# Designing a minibinder against UPF0311 protein EV186_104311

A tryptophan sits on a strand of our target, the actinomycete UPF0311 protein EV186_104311, in a site that mixes phenylalanine, methionine and valine side chains with arginines.

The target sequence is: MTLDPRVRSVAPIGVRPLFDIVIDLNPRLDIGAGPLGRRVLFGAAGGSFDGDRLRGEVLPGGGDWALFRPDGTMTLDVRLTLRTDDGDLVHMTYGGRWVRPDGVPGNHYFRTALLFETGADRLQWLNDIVCVGSGYVVEGGVAYHVAEVV

The starting minibinder, 66 residues long, is: GKFPETLEQFFDVLVEKKTEEVLENDPEYADFPYNEIFQYLLQEFHKHRDEIREQYEKEKAEYEKQ

Predicted complex (target, then binder):
Amino acid sequence: MTLDPRVRSVAPIGVRPLFDIVIDLNPRLDIGAGPLGRRVLFGAAGGSFDGDRLRGEVLPGGGDWALFRPDGTMTLDVRLTLRTDDGDLVHMTYGGRWVRPDGVPGNHYFRTALLFETGADRLQWLNDIVCVGSGYVVEGGVAYHVAEVV
Amino acid sequence: GKFPETLEQFFDVLVEKKTEEVLENDPEYADFPYNEIFQYLLQEFHKHRDEIREQYEKEKAEYEKQ
């Protein structure tokens, strides 16, 4: 079998670090077992993000409307508002998957896909990028290494 | 079986054992998804991070003497 000749030779997808983010979480709110699985709200109480191009704080009021699927995967459905050190507001949304592969302790697949939206003149480049994240639990919250897809 | 190479792996090992115990022994949680109990317990164990880190370092040192 051969590759379809319409497939082009291009550089592989790469990543460029954007920031590290820590989100402080409110106590979970158990929506409970519904037709899609178990729904839990992890409300955002605050937090911070820090990177070369972007830094600031996570505002309260957002959250993750997480779904624990019957097959064991947690799906993420997150909306947050960020405020940069310069005072600009950024809407950040992401979905993702948290899966425990069997057989290897510490081998989580906790990955997200992120988009941004802002009206800030100096941050219009955020409206045009796609990002990915790698998440992990911290005391009182959750954290991610976030990178721009390049 | 190898010894956990990171504190994060050590947390996972501890939390996996406790999750299995809860699902096997506590009727209140018997029908909950494994991953939900695991994630809940992982957050709870992180409240004791300093104590668990000290235990990890102690056990790692003993393992490496062998």

That tryptophan is the target's W98. The binder's second helix lies across it and reaches target F68 and V137. Its first helix meets the target loop carrying R100, P105 and H108, and a binder loop rests against target R38. All structures and outcomes here are computed, so statements about binding describe the quality of a predicted interface, untested by experiment. Every mutation is in the binder.

1. What happens if we change N to Y at position 35, Q to F at position 39 and Q to Y at position 43? In this stretch of the second helix, N35 hydrogen-bonds to the target's G72 backbone and touches W98, Q39 meets target F68 and W98, and Q43 meets target V137. Affinity is expected to stay about the same, so the start remains the running best. Y35 adds hydrogen bonds to target V99, R100 and H108, F39 lies against target F42, M74, W98 and V137, and Y43 reaches target G140. Binder D12 loses its hydrogen bonds, however, which may offset these gains.

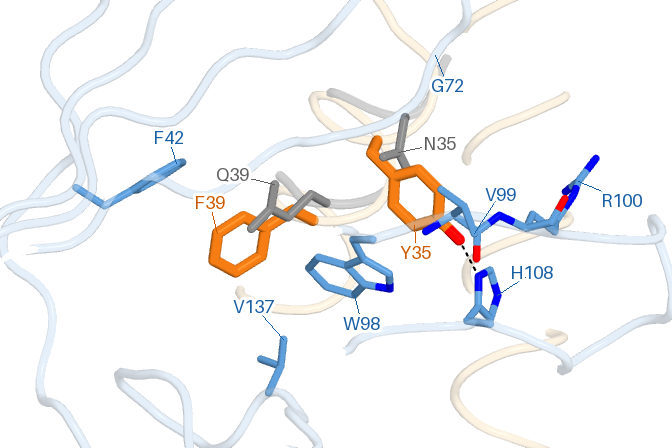
N to Y at position 35 and Q to F at position 39 near target F42, W98 and H108, with old side chains gray, new ones orange and target residues blue. The close-ups each come from a single predicted structure, whose polar contacts are dashed; the discussion ignores those that don't recur across predictions.

2. How about Q to F at position 9, F to Y at position 32 and E to L at position 36? Q9, in the first helix, grazes target P105 and G106. The loop residue F32 leans on target R38, with which E36 forms a salt bridge. This variant is expected to reduce affinity and is dropped. It yields no reliable bound arrangement, so the lost charge pair is only a plausible cause.

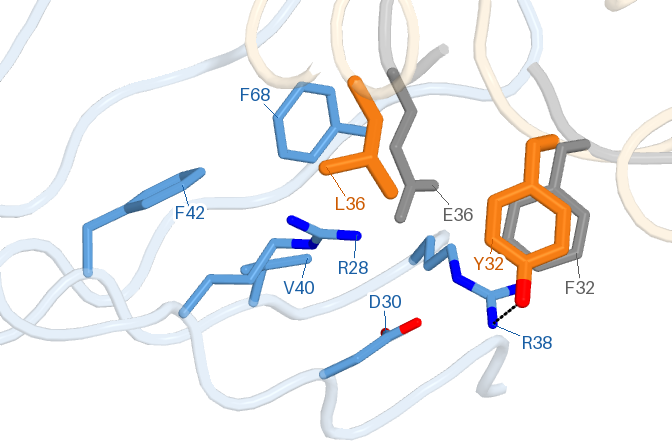
E to L at position 36 and F to Y at position 32, with target D30, R38 and F68.

3. Does it matter if we change only Q to M at position 43, where glutamine rests on target V137? The mutation is expected to enhance affinity, and M43 enters the running best. Methionine touches the same valine, while contact with target W98 passes from binder N35 and F38 to L42. A flexible, nonpolar side chain probably suits the valine better than a polar amide does.

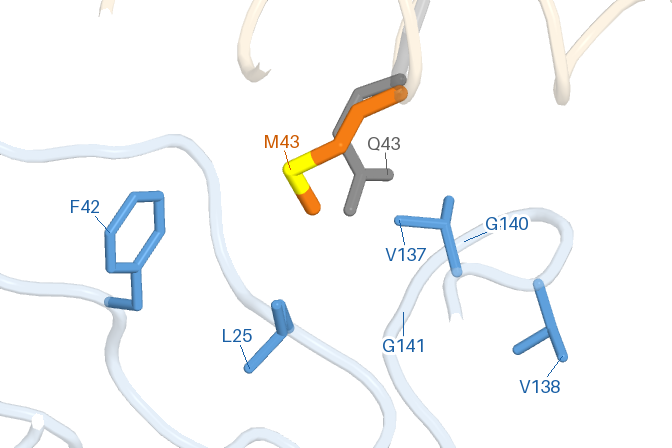
Q to M at position 43, with target L25, F42 and V137.

4. What follows from D to S at position 12, P to W at position 33 and L to V at position 42? D12 hydrogen-bonds to target G106 and H108, P33 touches target R38, and L42 contacts target W98 and V137. Together they are expected to reduce affinity sharply, and none is kept. The binder cannot be placed with confidence, leaving us unable to separate the effects of a lost charge, a bulkier loop and a shorter hydrophobic side chain.

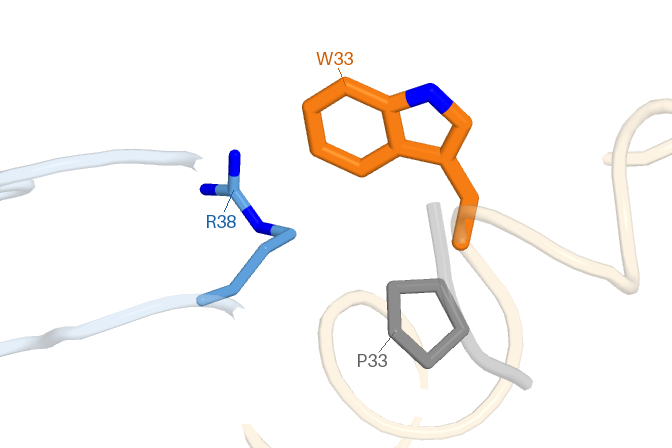
P to W at position 33 beside target R38, with the variant laid onto the earlier design's pose.

5. Suppose we change N to D at position 35, where the amide hydrogen-bonds to the target's G72 backbone: which way does it go? It is expected to reduce affinity, so the running best stands. D35 still touches G72, but the hydrogen bond disappears, as does binder P33's contact with target R38. Aspartate cannot donate that bond, and in this setting its charge apparently finds no compensating partner.

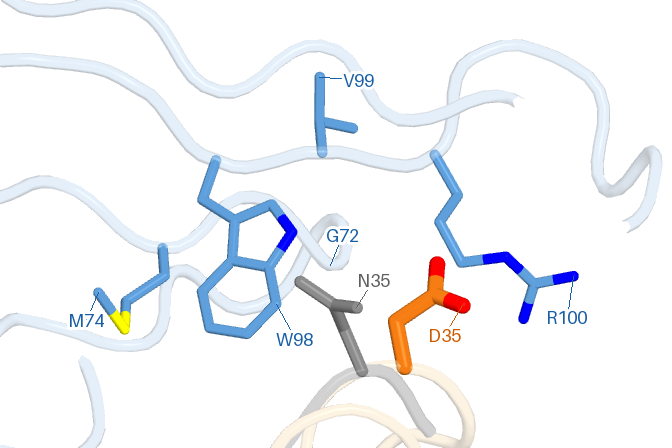
N to D at position 35, with target G72, W98 and R100.

6. What would you predict for E to R at position 16, F to Y at position 38 and L to I at position 42? E16 forms a salt bridge with target R100, F38 lies against target R100 and H108, and L42 meets target W98 and V137. A large reduction in affinity is expected, and the variant is set aside. R16 turns to target P101, G103 and V104, Y38 hydrogen-bonds to target H108, and I42 retains only V137. Breaking the salt bridge may contribute, but the three effects are entangled.

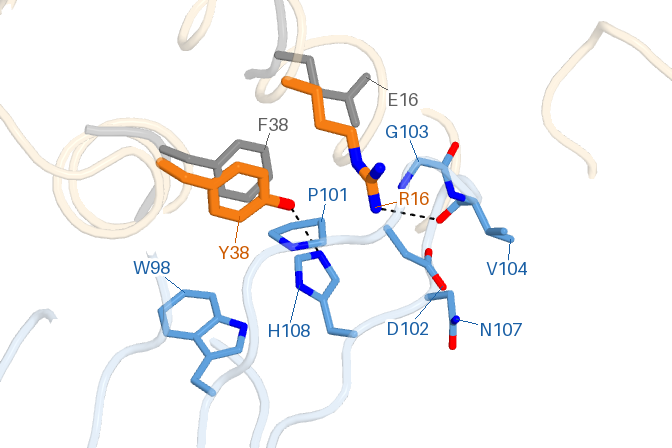
E to R at position 16 and F to Y at position 38, with target W98, P101, V104 and H108.

7. And L to I at position 42 by itself, at the leucine touching target W98 and V137? This alone is expected to reduce affinity greatly, so leucine stays. I42 keeps V137 but misses W98, and binder D12 loses its hydrogen bonds to the target loop. Isoleucine branches closer to the backbone, which may disturb how the helix seats. Equal size and hydrophobicity do not make two residues interchangeable.

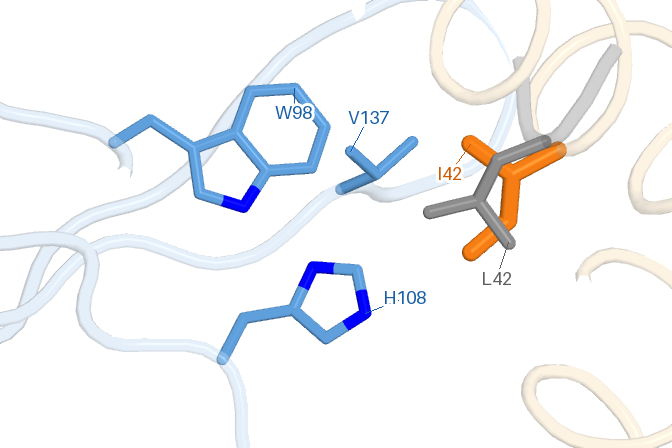
L to I at position 42, with target W98, H108 and V137.

8. What does F to A at position 32 do, given that this loop ring lies against target R38? It is expected to reduce affinity severely and is not retained. Alanine makes no lasting target contact, and neighboring P33 also lets go of R38. The ring probably offers the arginine a broad surface while holding the binder loop in shape.

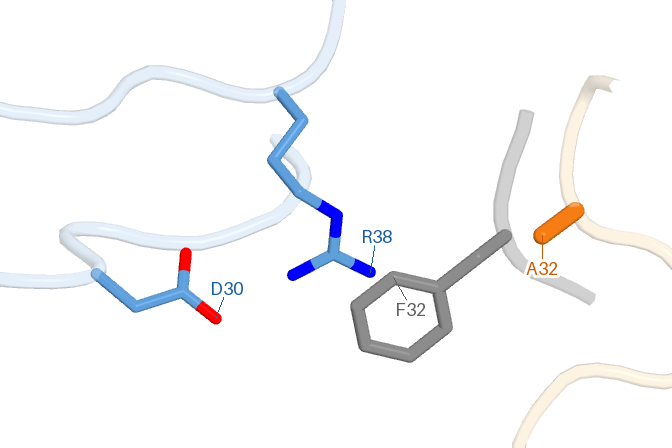
F to A at position 32, with target D30 and R38.

9. Where do we land with N to D at position 35, Q to F at position 39 and H to Q at position 46? N35 bonds to the target's G72 backbone, Q39 touches target F68 and W98, and H46 touches target V137 and V138. The combination is expected to enhance affinity greatly, and all three join M43 in the running best. D35 now forms a salt bridge with target R100, F39 nestles among target F42, F68, M74, W98 and V137, and Q46 adds target E139. Binder Y40 also gains target F42 and F68, although L42 leaves W98. Filling the hydrophobic patch may position the aspartate for pairing. Still, no single mutation earns the credit: D35 alone is unfavorable, and F39 in other company brings no net gain.

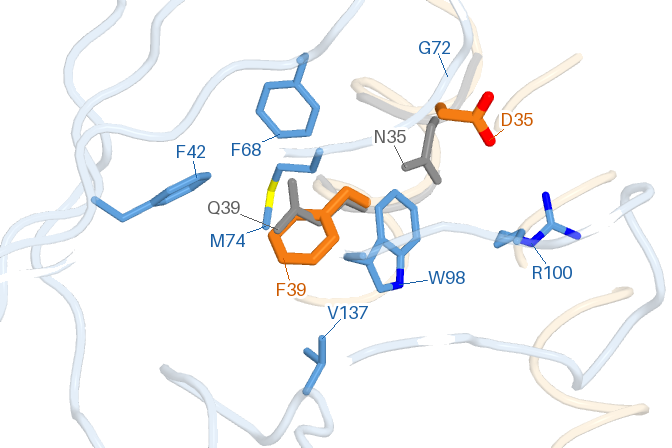
Q to F at position 39 and N to D at position 35, with target F42, F68, M74, W98 and R100.

10. Does K to A at position 65, near the binder's end and without a steady target partner, make a difference? Predicted affinity is essentially unchanged, and K65 stays. Alanine likewise sits outside the interface, which probably explains the indifference.

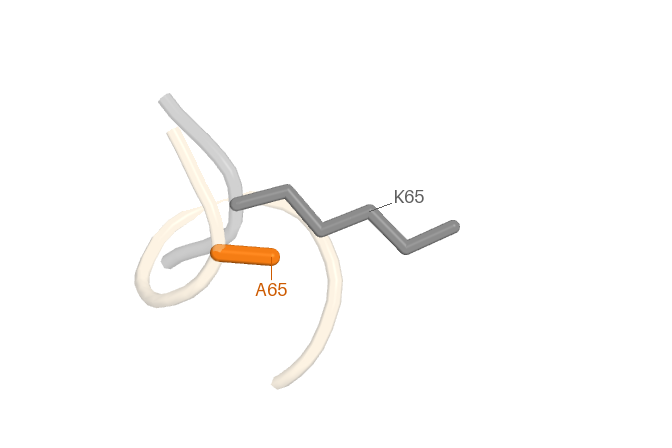
K to A at position 65, with no target residue near enough to draw.

11. What of F to I at position 11, Y to F at position 34 and F to Y at position 39? F11 has no stable target contact, Y34 only brushes target R100, and F39 occupies the hydrophobic patch around target W98. Affinity is expected to hold roughly level, leaving the running best as it is. I11 and F34 remain peripheral, while Y39 keeps all of phenylalanine's partners, suggesting that the patch accepts either ring.

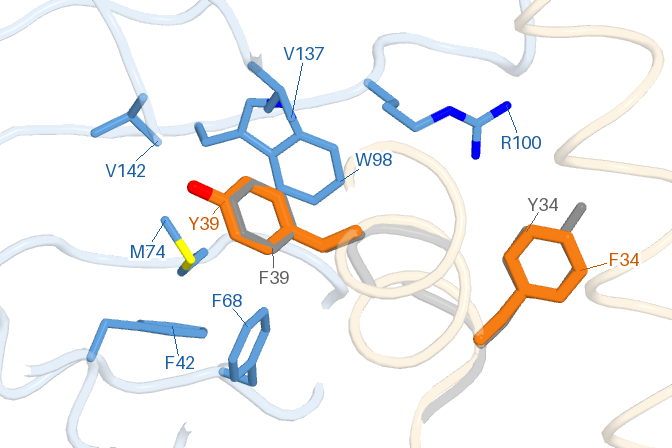
F to Y at position 39 and Y to F at position 34, with target F68, W98, R100 and V137.

12. How does a charge reversal fare, E to K at position 54, on a part of the second helix that does not engage the target? No appreciable change in affinity is expected, and E54 remains. The lysine finds no partner either, so the charge here seems to matter little.

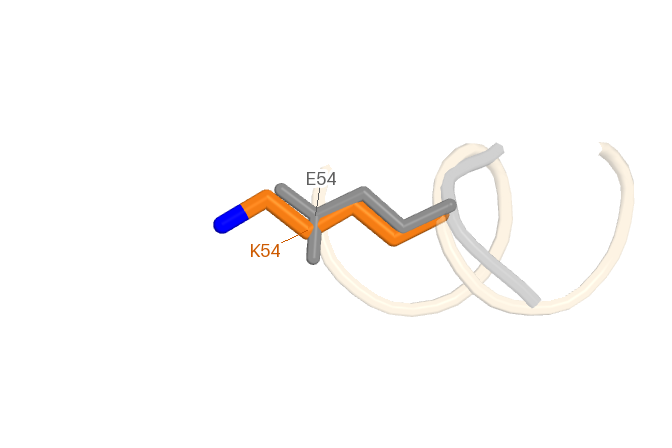
E to K at position 54, with no target residue within drawing distance.

13. What if we add a hydroxyl through F to Y at position 45, a second-helix residue with no persistent target contact? The variant is expected to bind about as well as the running best and is not adopted. Y45 also stays clear of the target, and the binder appears to accommodate the extra group.

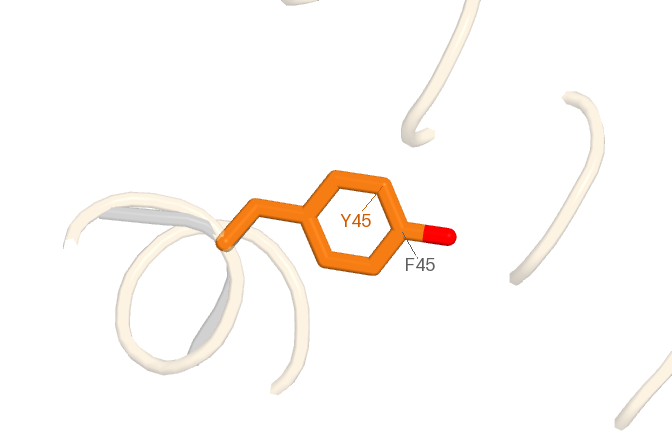
F to Y at position 45, with no target residue close enough to show.

14. What comes of L to G at position 42, now that the leucine touches only target V137? This mutation is expected to reduce affinity steeply, and leucine is retained. Glycine scarcely reaches the valine, and distant contacts vanish too, including binder D12 with target H108 and binder F32 with target R38. Removing the side chain and loosening the helix probably shifts the wider interface.

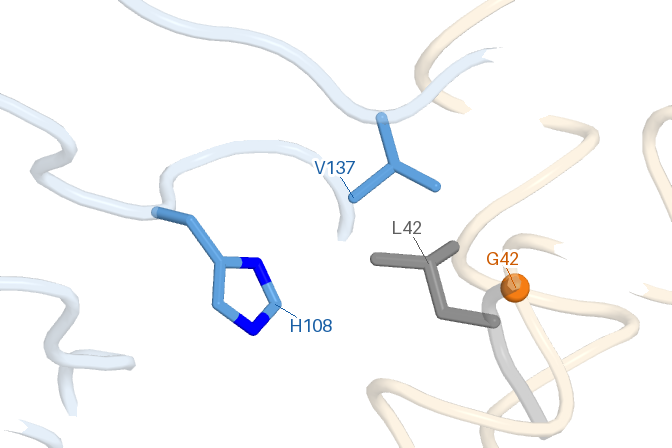
L to G at position 42, with target H108 and V137.

15. How would you judge D to E at position 35, Y to N at position 40 and L to K at position 42? D35 pairs with target R100 and touches G72 and W98, Y40 spans target R28, F42 and F68, and L42 rests on target V137. The set is expected to reduce affinity by a wide margin and is discarded. E35 preserves the salt bridge, but N40 keeps only R28, and K42 brings a charge beside the valine. Poorer hydrophobic packing is a likely cause, though we cannot assign it to one mutation.

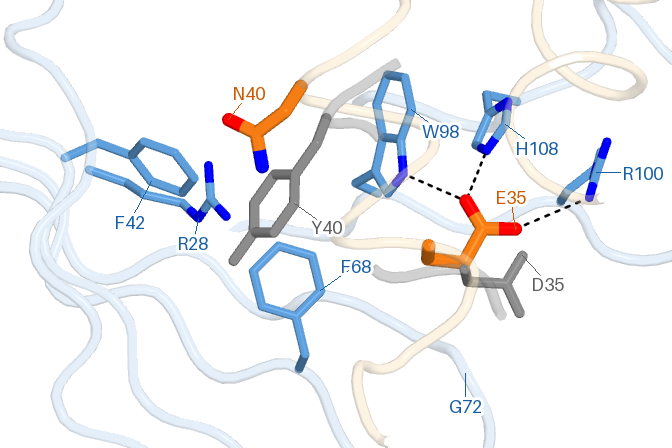
D to E at position 35 and Y to N at position 40, with target R28, F42, F68 and R100.

16. What is the effect of D to K at position 50, where the second-helix aspartate has no regular target partner? Expected affinity stays much the same, so D50 is kept. Lysine makes no steady contact either, presumably leaving the interface undisturbed.

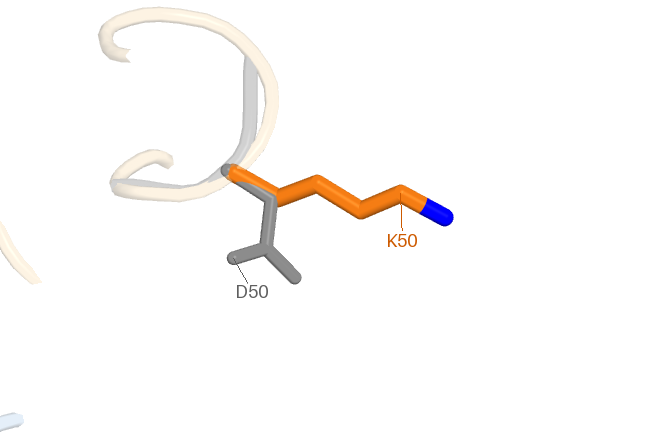
D to K at position 50, with no target residue near enough to appear.

The overall best is variant 9, which carries D35, F39, M43 and Q46 and is expected to enhance affinity greatly over the start.

Its sequence is: GKFPETLEQFFDVLVEKKTEEVLENDPEYADFPYDEIFFYLLMEFQKHRDEIREQYEKEKAEYEKQ

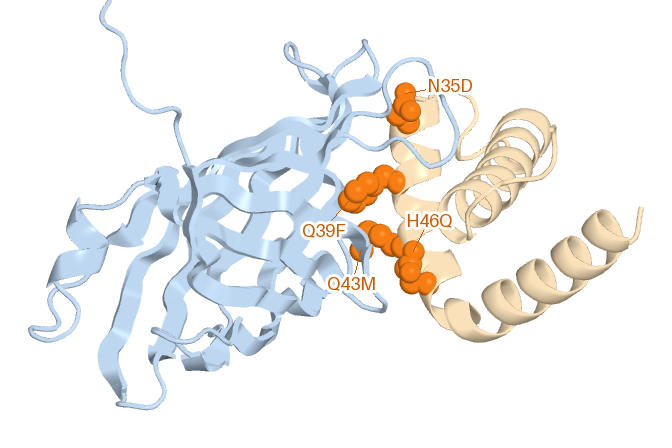
The whole final complex, with the target pale blue, the binder pale orange and side chains that differ from the start as orange spheres.

What, then, does this target want? The predictions favor a helix with a nonpolar face: an aromatic ring at binder position 39 for the patch around target W98, Y40 beside target F42 and F68, and L42 and M43 against target V137. Binder Q46 extends that face, though its own contribution is untested. In the binder loop, they favor phenylalanine at position 32 against target R38.

Around this core, the best model pairs binder D12, E16 and D35 with target R100, and binder E36 with target R38, with D35 favored only in combination with F39 and Q46. The predictions argue against replacing L42, even with isoleucine, and against stripping the ring from position 32. Less directly, they discourage removing the acidic partners or Y40. The mutations tried away from the interface, at binder positions 45, 50, 54 and 65, offer no predicted gain.